Mutating a minibinder against a Rhodobacterales protein

The surface covered by this binder was mostly loops, with exposed aromatic and aliphatic side chains among polar and charged ones. It belongs to the NADH:ubiquinone oxidoreductase intermediate-associated protein 30 domain-containing protein from Rhodobacterales, and the sequence used may be a single domain of it. All structures and effects came from comparing computed models, and none was measured.

Target sequence: MPKKALKLKKLLIVLSLIIIGNTQLIAENLIESGRWIYFADNVMGGISVGSSEYVIVASGKAIRLYGEVSTKNNGGFIQVRMPYSIDQLEKYKGIKIKMKGNGDEYFLHLRNRSSRLPWQYYHASFKSEPTWKEVNIPFEQFKRSSNFMKSVFDPSSIKTIGIVAYGKDHTADVMVSELEFY

Starting binder, 68 residues: QGWFPNMSPEEEEFLEDFEKAFDKLAKFLEKNGDELGLSPEDIEEILEERVQEFYRKLKEIRERAKQQ

The binder met the target with an N-terminal loop and two helices. The loop lay against target M44, F77 and Y121, helix 1 ran past target R116, L117 and F148, and helix 2 reached target M44 and N74. All three segments touched target W119. Each mutant was made from the working design, meaning the best one up to that point.

1. Q1G removed the side chain of the binder's first residue, which had no stable contact with the target. Predicted affinity came out about even with the working design, and the mutation was not kept. The glycine only grazed target Y121, so little seemed to have been lost or gained.

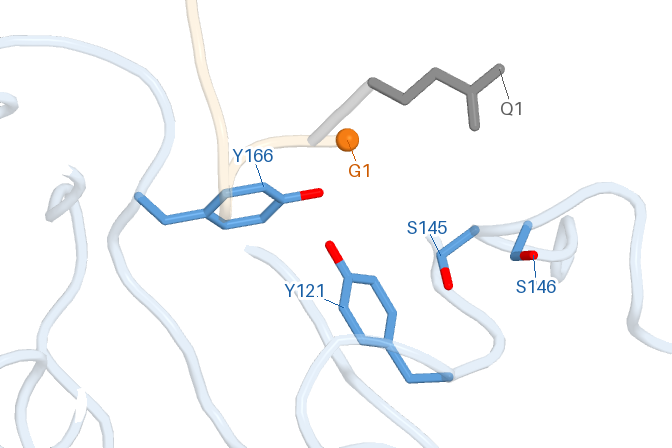
Q1G with target Y121, S145, S146 and Y166, showing the old side chain in gray, the new residue in orange and the target in blue. Throughout, dashed lines are the polar contacts of just the one model drawn; the description keeps to bonds found in a majority of the models.

2. E19R/V51E/F54L altered both helices. On helix 1, E19 had hydrogen-bonded to target W119, Q120 and S146 and leaned on F148; on helix 2, V51 had touched target P118, and F54 target W119. The predicted effect on binding was strongly unfavorable, and the mutant was dropped. It could not be placed reliably on the target. Charge reversal probably disrupted the hydrogen bonds, though a new charge beside proline or the loss of an aromatic ring could also have hurt.

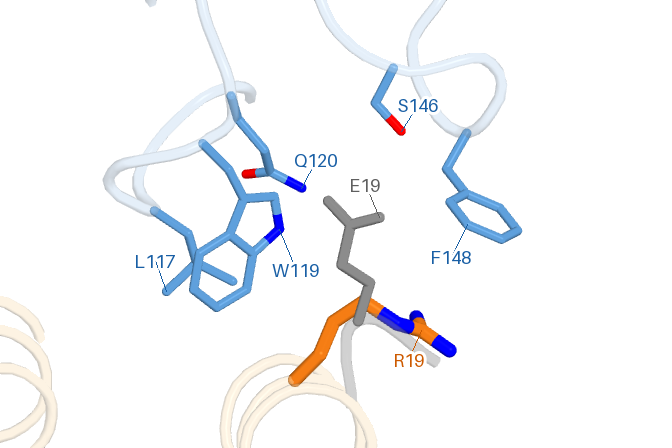
E19R with target L117, W119, Q120, S146 and F148.

3. D23A/A26G/Y55R replaced the aspartate salt-bridged to target R116, the alanine resting against that same arginine, and a helix 2 tyrosine lying on target M44 and W119. With these in place, the target was predicted to be engaged far worse than by the working design. No dependable bound arrangement emerged. The missing salt bridge, a helix-loosening glycine and a charge on a nonpolar patch were all plausible causes.

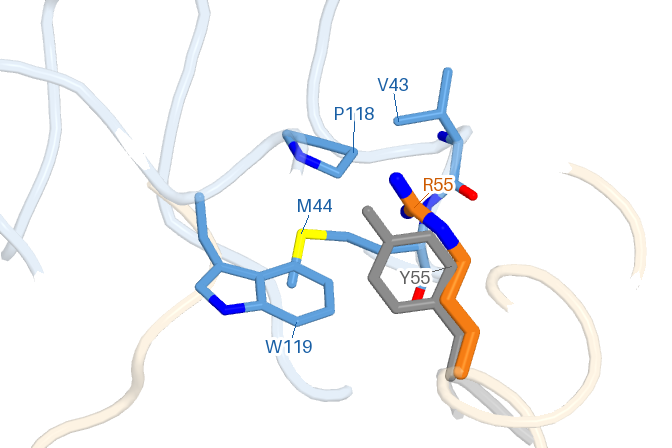
Y55R, superimposed on the earlier design's pose, with target V43, M44, P118 and W119.

4. E30I/F54Y/K59L changed a helix 1 glutamate paired with target R116, the phenylalanine against target W119, and a helix 2 lysine that skimmed target N74. Computed affinity fell behind that of the working design. Y54 still met the tryptophan and L59 brushed target N73 and N74, but I30 made no lasting contact. Binder A26 also left target R116, while binder P5 picked up target G167. A looser hold on the arginine was a likely cost, although the added hydroxyl may have contributed.

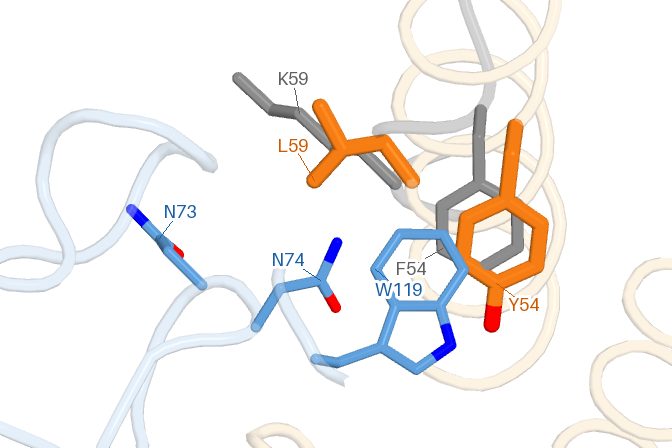
F54Y and K59L with target N73, N74 and W119.

5. L15P/E19D/K20Q fell within helix 1, where L15 had touched target W119, E19 had made its hydrogen bonds, and K20 had rested on target F148. The prediction for binding was heavily unfavorable, with no well-defined complex. Proline tends to break helices, and aspartate may have been too short to reach the glutamate's partners, but these effects could not be separated.

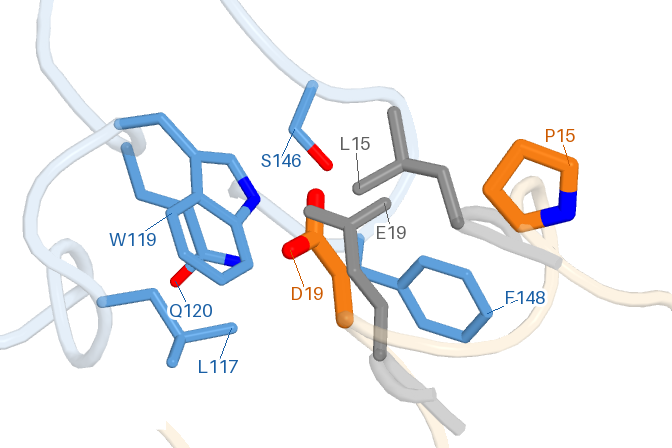
E19D and L15P, overlaid on the earlier design's pose, with target L117, W119, Q120, S146 and F148.

6. Q52L/R62G changed helix 2, where Q52 had just reached target V43 and R62 had lain against target N74 and hydrogen-bonded to it. The mutant was modelled as engaging the target about as well as the working design, which was retained. Neither new residue held a contact, but binder N6 and E11 gained hydrogen bonds to target T71 and N74, respectively. The arginine's bond was apparently dispensable or compensated.

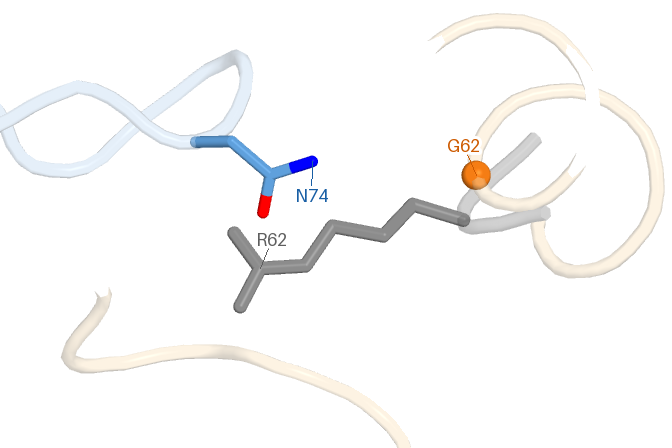
R62G with target N74.

7. F54Q put a polar amide in place of the helix 2 ring that sat against target W119. Predicted affinity came out far behind the working design, and the binder's position became uncertain. As a lone mutation, this tied the loss to position 54. The phenylalanine probably shielded the tryptophan from water and may also have supported the binder's own core.

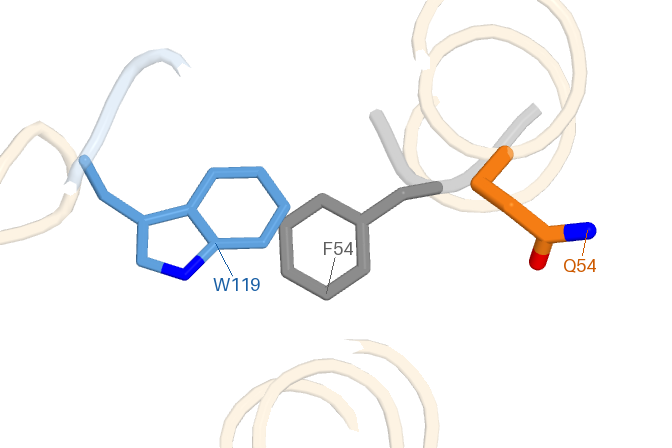
F54Q with target W119.

8. F18E swapped the helix 1 ring contacting target L117 and W119 for a carboxylate. The computed effect on binding was sharply unfavorable, and no trustworthy placement was found. Burying a charge against those nonpolar side chains would be costly, which suggested that helix 1 also needed a hydrophobic residue beside the tryptophan.

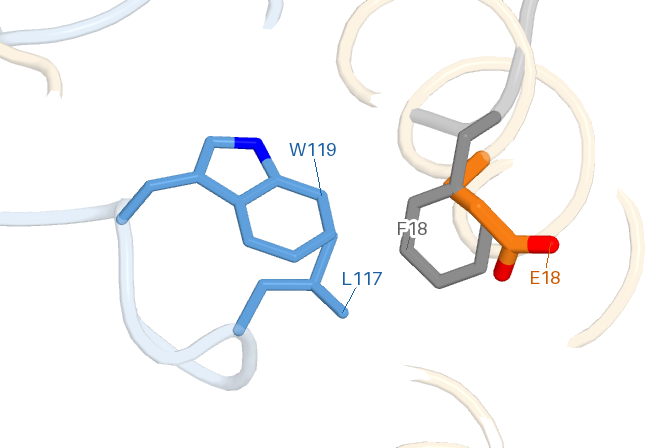
F18E with target L117 and W119.

9. Y55R/L58R put arginines on neighboring turns of helix 2, where Y55 had covered target M44 and W119 and L58 had touched target N74. Predicted engagement was far poorer than for the working design, still the starting sequence. There was no convincing binding mode to inspect. Together with mutant 3, this hinted that position 55 tolerated charge poorly, though Y55R was never tested alone.

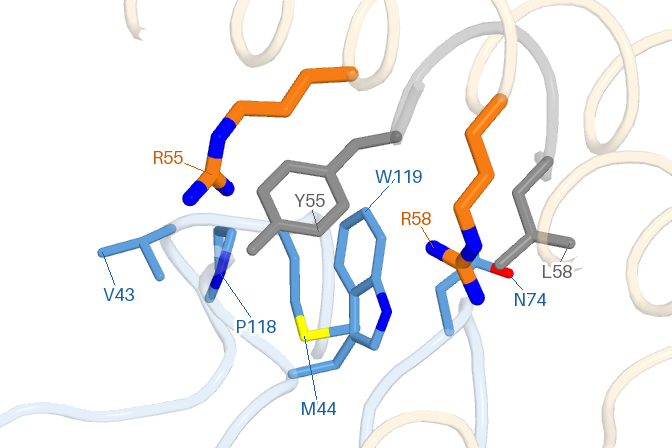
Y55R and L58R with target V43, M44, N74, P118 and W119.

10. W3Y/D17N/F22Y changed the loop and helix 1. W3 had nestled among target M44, F77, P118, W119 and Y121, with a backbone hydrogen bond to the last; D17 had no steady partner, and F22 had touched target L117. Predicted affinity came out ahead, and this became the working design. Y3 kept the nonpolar contacts except target P118, and its backbone, like that of binder G2, now bonded to target Y166. Y22 reached target R116 as well as L117, binder D23 gained target F148, and binder L58 left target N74. A reseated loop or better coverage of the arginine could have explained the gain.

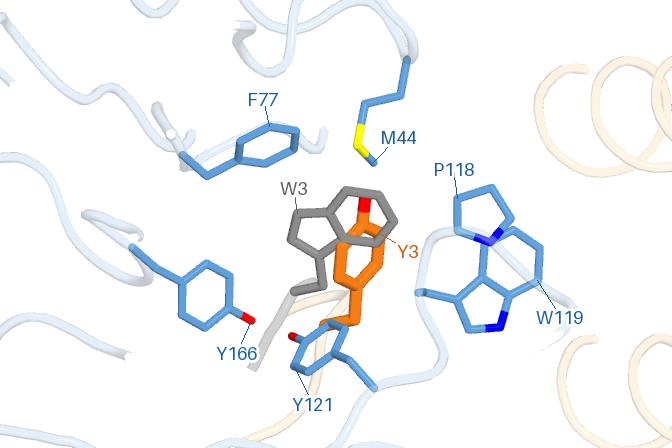
W3Y with target M44, F77, P118, W119, Y121 and Y166.

11. E19Q/A26L neutralized the glutamate bonded to target W119, Q120 and S146 and enlarged the alanine beside target R116. The predicted effect on binding was unfavorable, so neither was kept. Q19 touched target L117 and F148 and still bonded to W119 and Q120, but no longer to S146. L26 stayed against target R116, while binder E30 lost its salt bridge there. The amide may have been an incomplete substitute, or the leucine may have crowded the arginine.

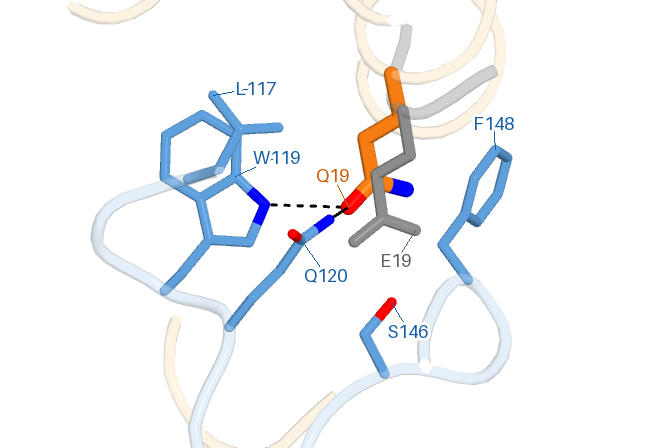
E19Q with target L117, W119, Q120, S146 and F148.

12. F4M/Y22R/Y55F altered aromatics in all three segments: F4 and Y55 had both contacted target M44 and W119, and Y22 had spanned target R116 and L117. The target was predicted to be engaged much worse than by the working design, and the complex was too uncertain to read. An arginine facing target R116 could have been repelled, and the loop had lost a ring, so the conservative Y55F could not be singled out.

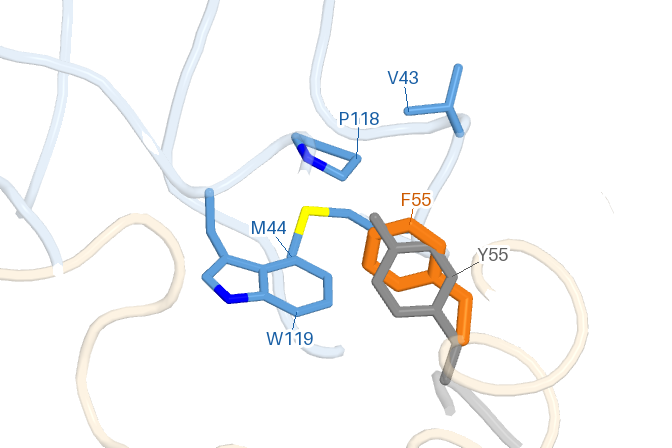
Y55F with target V43, M44, P118 and W119.

13. Y55L alone replaced the tyrosine on target M44 and W119 with a smaller aliphatic side chain. Computed affinity moved ahead of the working design, and the mutation was carried forward. L55 kept both partners. In the binder's loop, Y3 gained a hydrogen bond to the backbone of target N74 and a contact with target Y166, and F4 reached target N74. Leucine probably preserved the hydrophobic contact while leaving the loop room to settle.

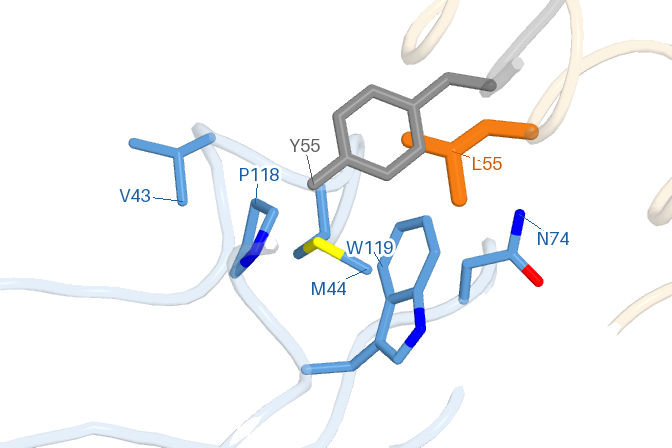
Y55L with target V43, M44, N74, P118 and W119.

14. D23A/K27R/E30D reworked the helix 1 face opposite target R116, to which D23 and E30 had formed salt bridges and which K27 had only brushed. D23 had also touched target F148. The binding prediction was unfavorable, and the working design stood. D30 retained its salt bridge, but A23 and R27 had no persistent contacts, making the loss of D23 the likeliest cause.

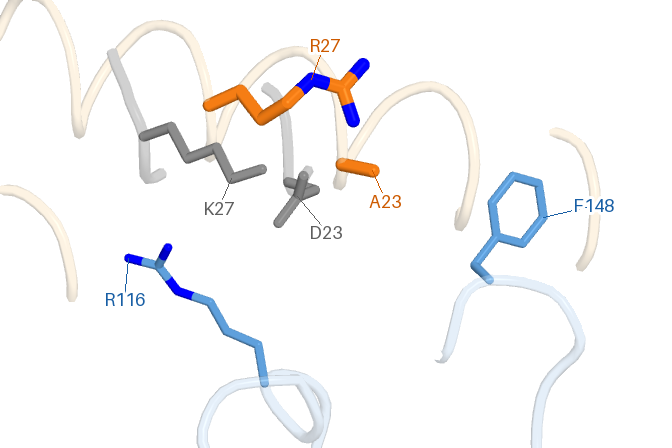
D23A and K27R with target R116 and F148.

15. E16Y/E48Q replaced a glutamate on each helix, neither in steady contact with the target. With these in place, predicted engagement was better than for the working design, and both were kept. Y16 lay against target N147 and F148, while Q48 only skimmed target V43. The backbone of binder Q1 also bonded to target H123, and binder L55 reached target N74. The tyrosine plausibly helped by widening the interface, although removing negative charge may have mattered too.

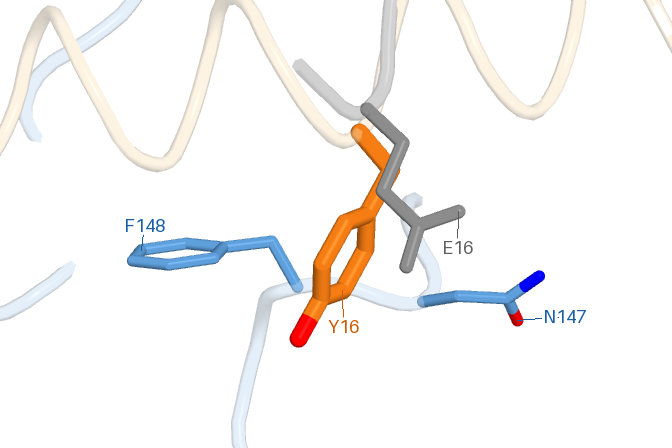
E16Y with target N147 and F148.

Mutant 15 was the best design overall. It carried W3Y/E16Y/D17N/F22Y/E48Q/Y55L, had a confidently modelled interface, and was predicted to bind far better than the starting design.

Final binder: QGYFPNMSPEEEEFLYNFEKAYDKLAKFLEKNGDELGLSPEDIEEILQERVQEFLRKLKEIRERAKQQ

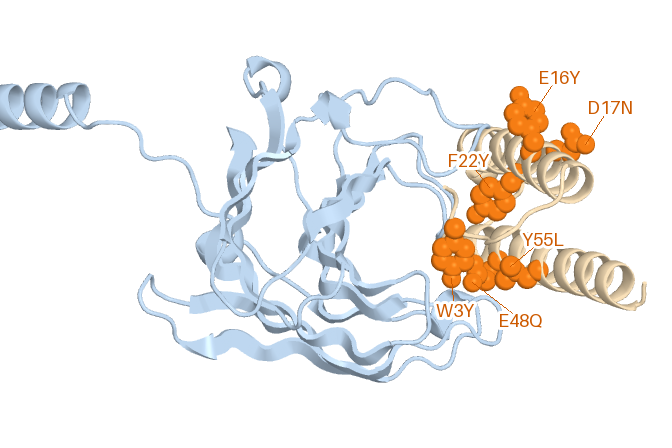
The final complex, with the target in pale blue, the binder in pale orange and the side chains that differ from the start as orange spheres.

The predictions favored a hydrophobic collar around target W119, formed by binder Y3, F4, L15, F18, V51 and F54. The evidence was clearest for the phenylalanines at 18 and 54, where single polar replacements were very damaging. At binder position 55, beside target M44, leucine was preferred to tyrosine. Around this center, the favored designs kept E19 for hydrogen bonds to target W119, Q120 and S146, and the acids D23 and E30, with a small A26 between them, for target R116. Tyrosines at binder positions 3, 16 and 22 accompanied gains, though they, like the acids, were tested only in combinations. Binder R62 and the side chain of Q1 appeared dispensable. The predictions argued against polar or charged replacements in the collar and, less directly, against arginine at 22 or 55, helix-breaking residues in helix 1, and giving up either salt bridge to target R116.